Q: A tryptophan sits in a helix of this target, a gene transfer agent family protein from Neomegalonema, with leucines, tyrosines and a proline-rich loop sharing the site.

The target reads: MGFDALMRPAHLEFDWGDGPHRFALPIKQLRELQERTGVGPYALYRRLLSHDWRADDLLETLRLGLIGGGAPPVEALRLVRLHVEGEALVPNVDPALRILAWALLPDPGAGDEIETDKKKPKRRRSRTSSTSEPFTETAS

The starting 72-residue minibinder reads: SEEEYKKTESSIRLLLSGKSKEEAEKILEVYRKKLAKIISEGQEYKFEKFVHKVIRSIIMGLSAEELEKILQ

The two are predicted to dock like this:
Amino acid sequence: MGFDALMRPAHLEFDWGDGPHRFALPIKQLRELQERTGVGPYALYRRLLSHDWRADDLLETLRLGLIGGGAPPVEALRLVRLHVEGEALVPNVDPALRILAWALLPDPGAGDEIETDKKKPKRRRSRTSSTSEPFTETAS
Amino acid sequence: SEEEYKKTESSIRLLLSGKSKEEAEKILEVYRKKLAKIISEGQEYKFEKFVHKVIRSIIMGLSAEELEKILQ
């Protein structure tokens, strides 16, 4: 309930399955998601982004997202059995990515100015190779 | 890599499925132009944070014009 126009909402709401649902991944659900998928949440996000996802990546993100958004666990399970397990999986990549990205990514201006003076010449990509996708922008 | 750039664009396109086709194409064009600039200037290290901004902006419902200002 306590959202206003200037605050980042704690949950994300959109139509999925049989109607509108609320989703969130507070730290408790993120920890469980990590255990259920076997990877850290950012690695999971990258798997979704690169289309290397596993079925449980979709199922657990949506199930735990529903729970984090306030759904009873039994109802969250029922919904993912019906709308993920019972249907083709690819259409659920978008909602899973939305839920996870909402929890993980900062607002677009929070850690960077809109126009950077680029300055901070970075050393080469050795820290970028740590992600195999060394695309950490140099905000400073 | 080019493969990663294509996969990322495909995911961004999925995120735009709820927008009008005109707005979705405007947003994709902003993404492609910025990516091309990043690559042409040898700044591939900026890709990951650039993508974070795009994805978060789309989920927040920002317009192509607002996204373009953020990416400048």
């Amino acid at each position: 309930m306590g959202f206003d126009a200037l605050m980042r909402p704690a949950h994300l709401e959109f139509d999925w399955g049989d109607g509108p649902h609320r989703f969130a991944l507070p730290i408790k659900q993120l920890r469980e998601l990590q255990e259920r998928t076997g990877v850290g949440p950012y690695a999971l996000y990258r798997r979704l982004l690169s289309h290397d996802w596993r079925a449980d990546d979709l199922l657990e993100t949506l199930r735990l997202g529903l729970i984090g958004g306030g759904a009873p666990p039994v109802e969250a399970l029922r919904l993912v059995r019906l709308h993920v397990e019972g249907e083709a999986l690819v259409p659920n990549v978008d909602p899973a990515l939305r839920i996870l990205a909402w929890a993980l990514l900062p607002d677009p201006g929070a850690g960077d100015e809109i126009e950077t003076d680029k300055k901070k010449p970075k050393r080469r990509r050795s820290r970028t190779s740590s992600t195999s996708e060394p695309f950490t922008e140099t905000a400073s | 890599s080019e493969e990663e750039y294509k996969k990322t664009e495909s995911s961004i396109r999925l995120l735009l499925s709820g927008k009008s086709k005109e707005e979705a194409e405007k947003i994709l064009e902003v993404y492609r132009k910025k990516l091309a600039k990043i690559i042409s200037e040898g700044q591939e290290y900026k890709f990951e944070k650039f993508v974070h901004k795009v994805i978060r902006s789309i989920i927040m419902g920002l317009s192509a014009e607002e996204l373009e200002k953020i990416l400048q």

How do they meet?

A: Mainly through binder helices 1 and 3. All structures and binding outcomes here are computed predictions, not measurements. Each step makes one or two substitutions in the best binder so far, called the reference.

Q: How does Ser11 to Asp, with Glu44 to Ala, compare with the start in predicted affinity?

A: It falls far short. In helix 1, Ser11 hydrogen-bonds to target His51 and the backbone of Leu49, while Glu44 in helix 3 has no lasting contact. The variant cannot be placed reliably. A carboxylate probably suits that snug spot poorly, though neither substitution is tested alone.

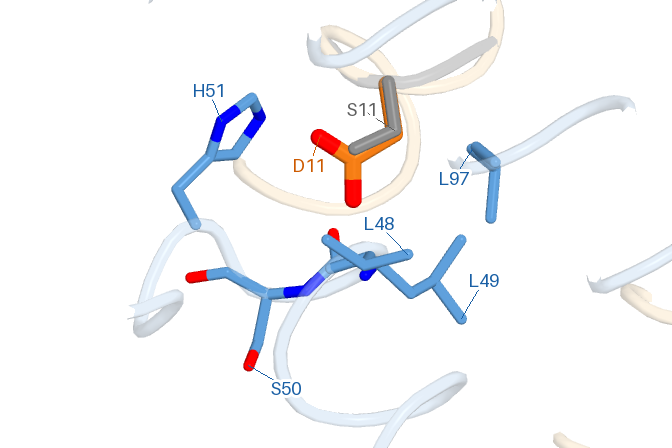
Ser11 to Asp, overlaid on the earlier pose near target Leu49 and His51, with the old side chain gray, the new orange and the target's residues blue. Dashes in these pictures mark polar contacts in a single prediction; the text counts only contacts that most of the models share.

Q: With Lys46 to Glu and Gln72 to His, would the modelled complex be more or less stable?

A: Much less stable. Neither position, in helix 3 and at the chain's end, holds the target before or after. Binder Lys53 loses its salt bridge to target Asp112, but the contacts hardly explain so large a drop.

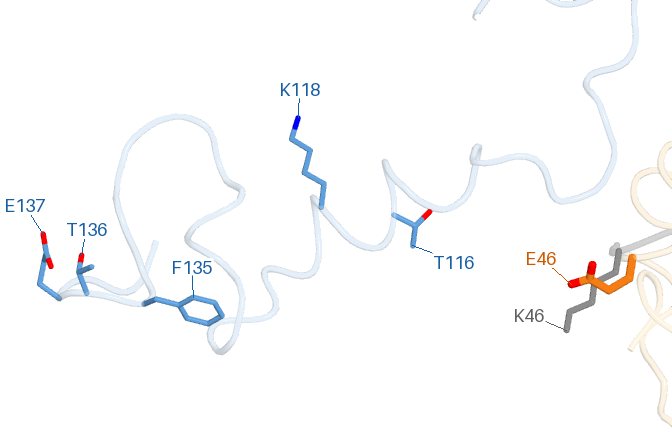
Lys46 to Glu, with target Lys118 and Glu137.

Q: Would Leu15 to Gln make predicted binding worse or better?

A: Far worse. Leu15, in helix 1, lies against target Leu97 and Arg98, and its backbone hydrogen-bonds to that arginine. With polar glutamine no dependable arrangement emerges, suggesting this patch needs a hydrophobic partner.

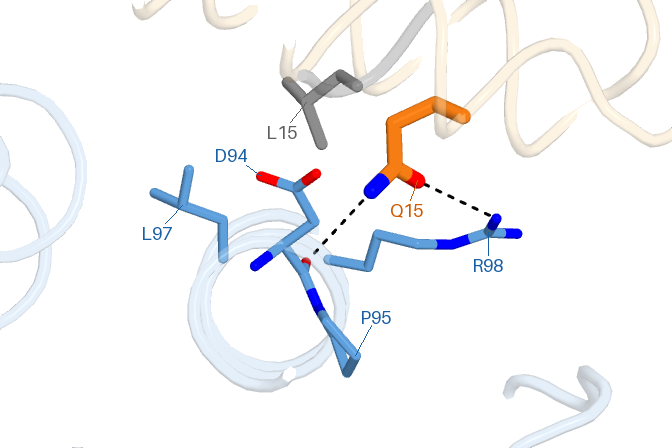
Leu15 to Gln, with target Leu97 and Arg98.

Q: Where does Leu71 to Tyr stand in computed affinity?

A: Far below the reference. Leu71 in helix 4 has no regular target contact, yet the variant's placement becomes uncertain. The larger ring might disturb the binder's own fold; the contacts offer no explanation.

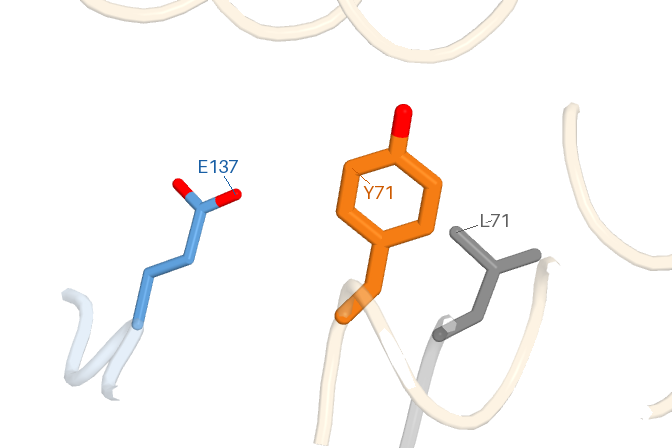
Leu71 to Tyr, with target Glu137.

Q: If His52 to Asn goes in, is the complex expected to gain or lose stability?

A: It gains, and this becomes the reference. Histidine in helix 3 hydrogen-bonds to target Tyr42. Asparagine bonds to both Tyr42 and Tyr45, still resting against Tyr45 and Leu105. The binder also shifts, and its Glu48 settles against target Arg46, so the benefit may lie in the overall fit.

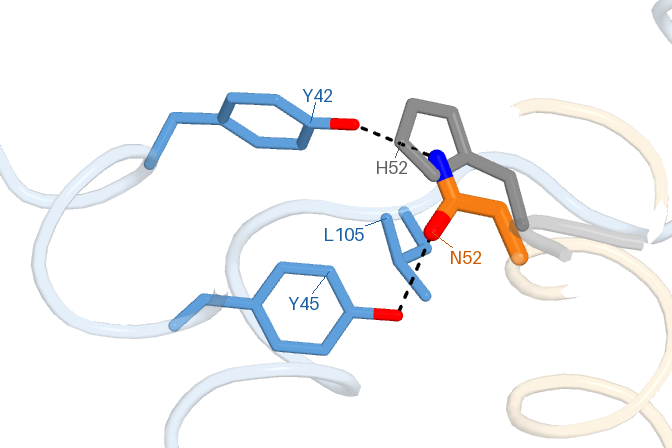
His52 to Asn, with target Tyr42, Tyr45 and Leu105.

Q: Hypothetically, would Ser11 to Leu with Ser57 to Tyr hurt or help?

A: Predicted binding suffers greatly, with no trustworthy placement. Leucine's side chain cannot make serine's hydrogen bonds to target Leu49 and His51, whereas Ser57 in helix 3 only grazes target Pro108. Position 11 is the likelier cause, though it is not isolated.

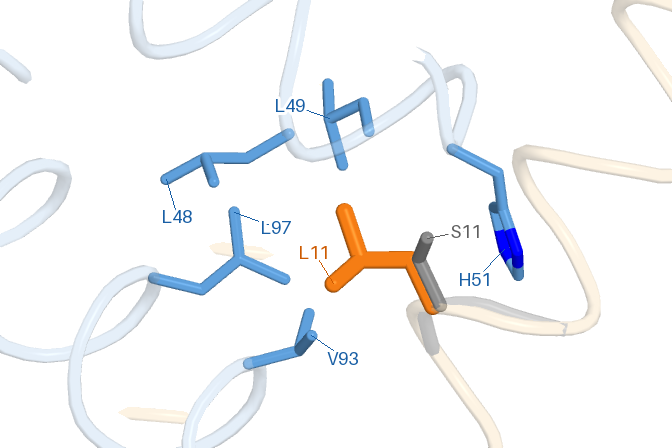
Ser11 to Leu, overlaid on the earlier pose near target Leu49 and His51.

Q: How does Leu15 to Asn compare in predicted affinity?

A: It trails by a wide margin. Asparagine keeps the backbone bond to target Arg98 and adds a hydrogen bond to Asp94, but gives up the packing against Leu97 and Arg98. The polar bond apparently cannot replace that nonpolar contact.

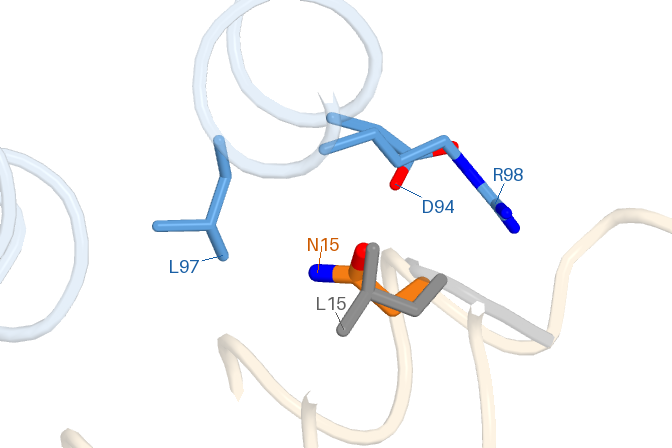
Leu15 to Asn, with target Asp94, Leu97 and Arg98.

Q: Would Leu14 to Met leave the modelled complex more or less stable?

A: More stable, so it is carried forward. Leucine in helix 1 touches target Val93; the longer, flexible methionine reaches Asp94 too. Binder Met60 also gains contact with target Trp102. Broader packing plausibly accounts for the improvement.

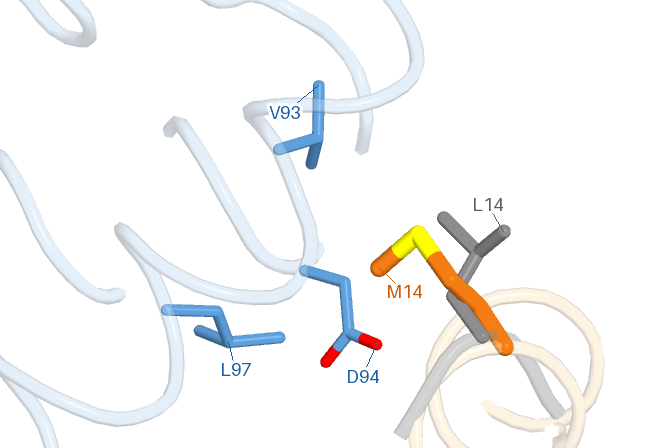
Leu14 to Met, with target Val93 and Asp94.

Q: Is Met60 to Tyr expected to bind worse or better?

A: Much worse. Both side chains reach from helix 3 to target Trp102 and Pro108, but binder Ile55 loses touch with target Tyr45. The rigid ring may unseat the helix, although the local contacts do not show why.

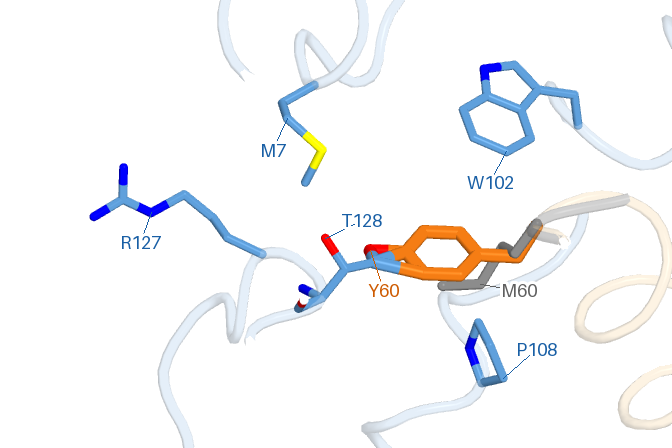
Met60 to Tyr, with the old binder overlaid on the new pose near target Trp102 and Pro108.

Q: How does Thr8 to Val with Arg56 to Met fare in computed affinity?

A: It outperforms the reference and replaces it. Arg56 in helix 3 forms a salt bridge with target Asp107, but sits near the like charge of target Arg8. Methionine loses both interactions and a backbone hydrogen bond to target Trp102, nestling among Ala101, Trp102, Leu105 and Pro108. In helix 1, Val8 just brushes target Leu49, where threonine has no lasting contact. A neutral residue in a largely nonpolar pocket may be the gain, but this step cannot separate the two.

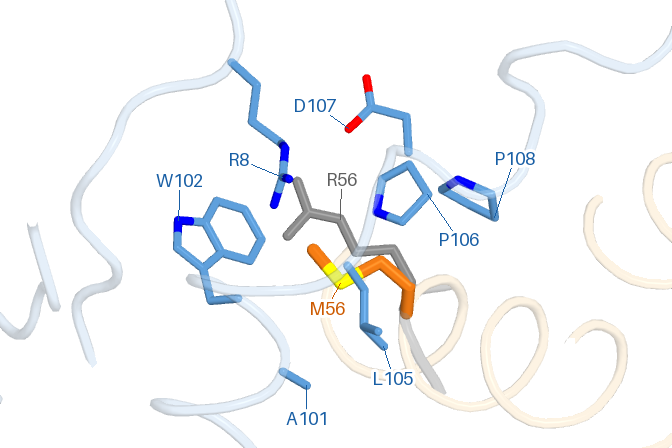
Arg56 to Met, with target Arg8, Trp102, Leu105 and Pro108.

Q: With Ile55 to Thr and Ile59 to Gln, does predicted stability rise or fall?

A: It falls sharply. In helix 3, Ile55 covers target Leu49, and Ile59 meets target Leu12, Arg98 and Trp102. The polar pair yields no reliable complex, probably because hydrophobic contact is lost, though each one's share is unknown.

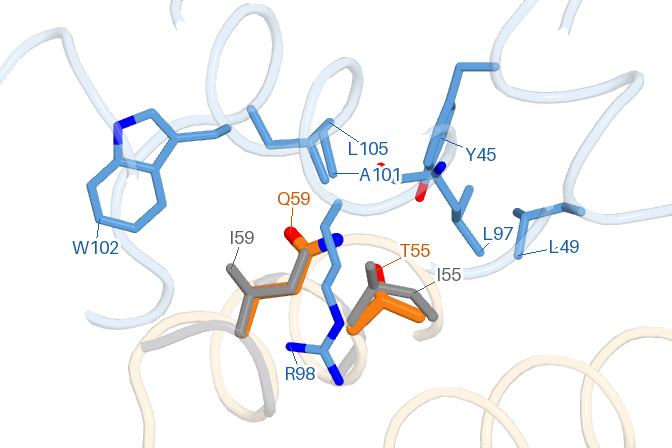
Ile55 to Thr and Ile59 to Gln, overlaid on the earlier pose near target Leu49 and Trp102.

Q: Would Ile70 to Val make modelled binding worse or better?

A: Neither, so the reference stays. Both residues reach target Pro108 from helix 4, and isoleucine's extra carbon seems dispensable.

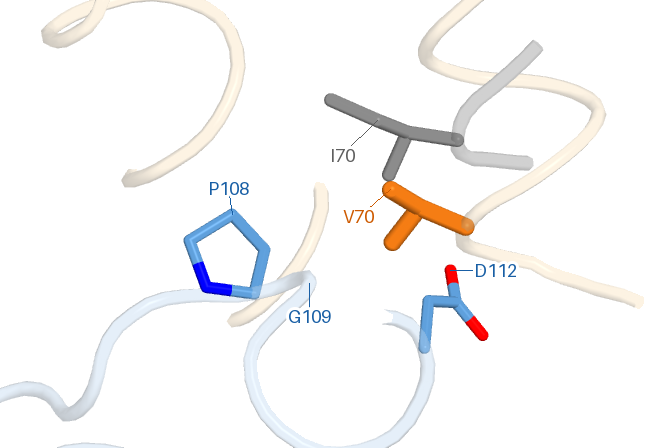
Ile70 to Val, with target Pro108.

Q: How does Leu15 to Phe with Met56 to Phe compare in expected affinity?

A: It falls far short. Phe15 keeps target Leu97 and Arg98 and adds Asp94, while binder Met14 loses target Val93. Phe56 gains target Arg8, Pro106 and Asp107 but loses Leu105. Either ring may be too bulky; touching more residues need not mean fitting better.

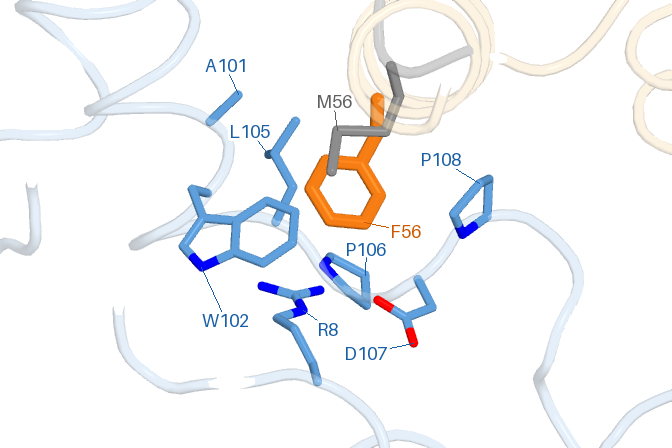
Met56 to Phe, with target Arg8, Trp102 and Leu105.

Q: If Lys7 to Pro and Met60 to His go in, is the computed complex more or less stable?

A: About equally stable, and neither is kept. In helix 1, proline retains lysine's contact with target Ser50 but not His51, which also loses its bond to binder Ser10. His60 keeps target Trp102 and Pro108, touches Arg8 and hydrogen-bonds to Asp107. Gains and losses may cancel.

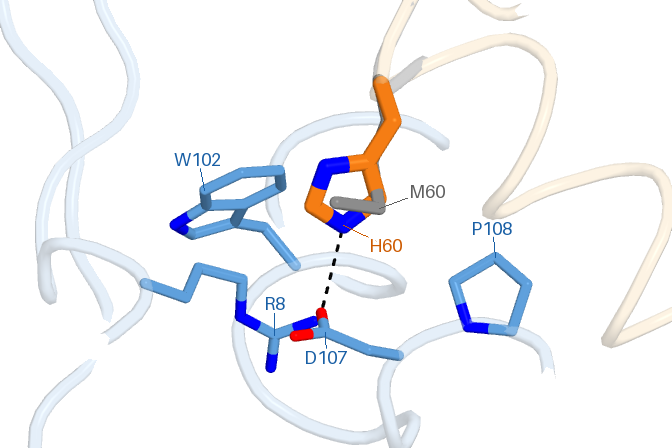
Met60 to His, with target Arg8, Trp102 and Asp107.

Q: Would Met56 to Ile weaken or strengthen predicted binding?

A: It makes little difference, and methionine stays. Isoleucine trades target Ala101 for Arg8 while keeping Trp102, Leu105 and Pro108, so another aliphatic side chain seems to serve.

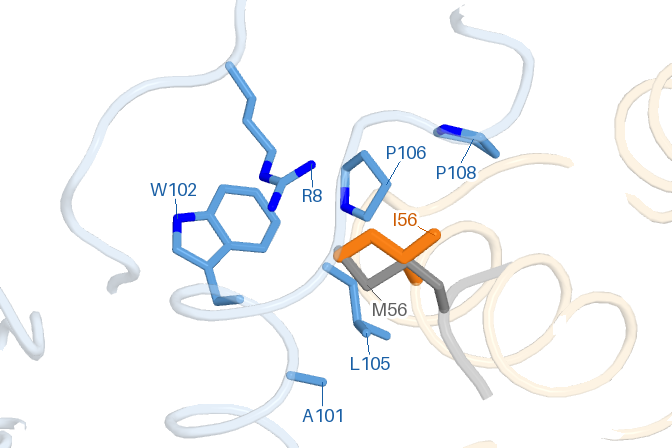
Met56 to Ile, with target Arg8, Ala101 and Trp102.

Q: And the modelled affinity of Lys53 to Ile?

A: It matches the reference closely, without replacing it. Lysine in helix 3 lies against target Pro108 and pairs with Asp112; isoleucine merely skims Pro108. That salt bridge appears to matter little, making it a poor explanation for the drop with Lys46 to Glu and Gln72 to His.

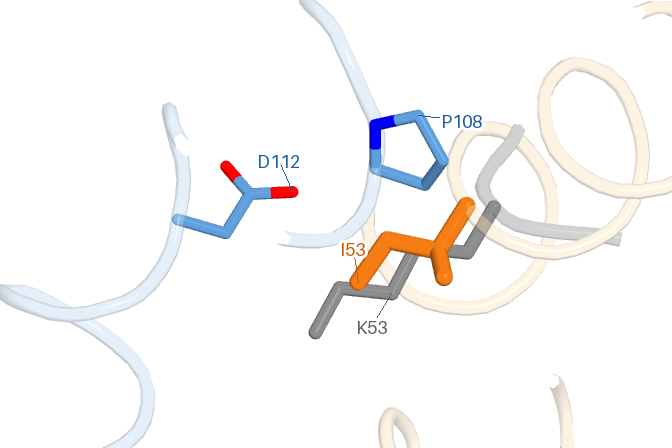
Lys53 to Ile, with target Pro108 and Asp112.

Q: Would changing Asn52 back to His make the predicted complex more or less stable?

A: About equally stable, so asparagine remains. Histidine loses the hydrogen bond to target Tyr45, keeps the one to Tyr42, and touches both rings and Leu105. Asparagine's earlier advantage may depend on the surrounding residues, which now differ.

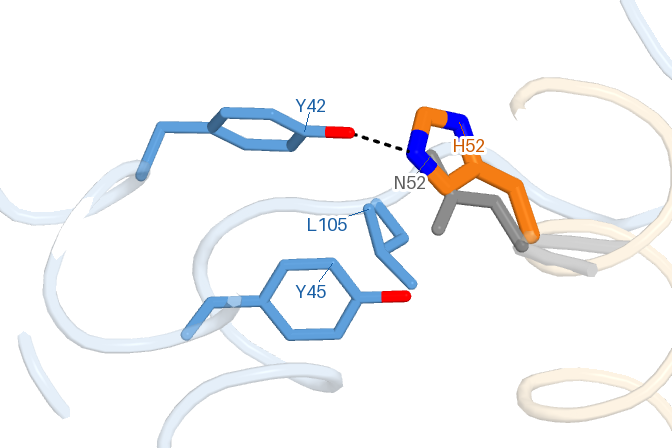
Asn52 to His, with target Tyr42, Tyr45 and Leu105.

Q: Is Met56 to Lys with Ser57 to Tyr expected to bind worse or better?

A: Worse. Lysine loses target Ala101, touches Asp107 and hydrogen-bonds to the Leu105 backbone. Tyr57 meets target Pro108 as serine does, but binder Ile70 loses that contact. Either the returning charge or tyrosine's bulk could be responsible.

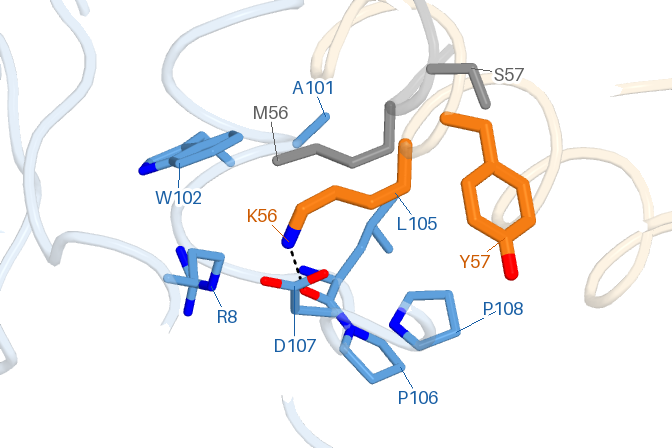
Met56 to Lys and Ser57 to Tyr, with target Leu105, Asp107 and Pro108.

Q: How does Met56 to Tyr compare in predicted affinity?

A: It falls short of the reference. Tyrosine hydrogen-bonds to target Arg8 and Asp107 but leaves Ala101, and binder Met60 loses target Pro108. The ring probably crowds a pocket that accommodates methionine or isoleucine.

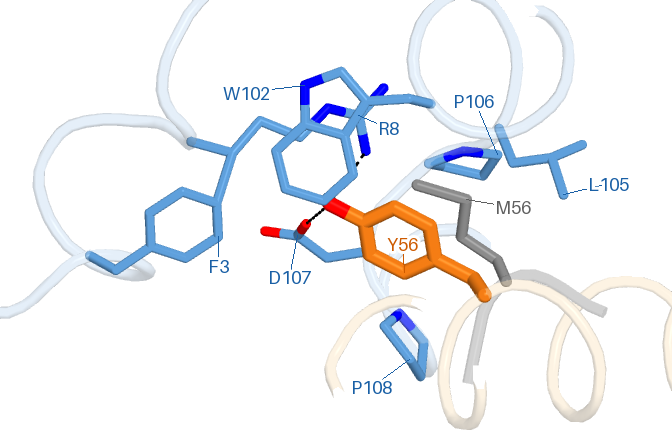
Met56 to Tyr, with target Arg8, Asp107 and Pro108.

Q: Which design comes out best overall?

A: The one carrying Thr8 to Val, Leu14 to Met, His52 to Asn and Arg56 to Met. It is predicted to bind far better than the start, with a confidently modelled interface.

Its sequence is: SEEEYKKVESSIRMLLSGKSKEEAEKILEVYRKKLAKIISEGQEYKFEKFVNKVIMSIIMGLSAEELEKILQ

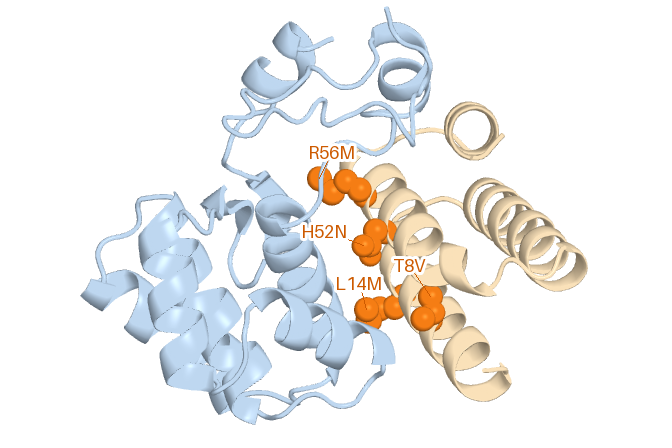
The final complex, with the target pale blue, the binder pale orange and side chains that differ from the start as orange spheres.

Q: So what does this target want from a binder?

A: The predictions favor nonpolar side chains of moderate size, flanked by small hydrogen-bonding ones. On binder helix 1, that means Ser11 for target Leu49 and His51, Met14 for target Val93 and Asp94, and Leu15 for target Leu97 and Arg98.

On helix 3, they favor asparagine or histidine at 52 beside the target's tyrosines, and methionine or isoleucine at 56, with Met60, around target Trp102 and Pro108. Binder Ile55 and Ile59 complete the nonpolar face, although the evidence for them, as for Ser11, comes from paired substitutions. Binder positions 53 and 70 tolerate the changes tried.

The predictions argue against polar amides at binder position 15 and tyrosine at 56, 60 or 71. Less certainly, they disfavor positive charge at 56, polar residues at 55 and 59, and replacing Ser11. An added hydrogen bond is no assurance of a gain when it costs nonpolar packing.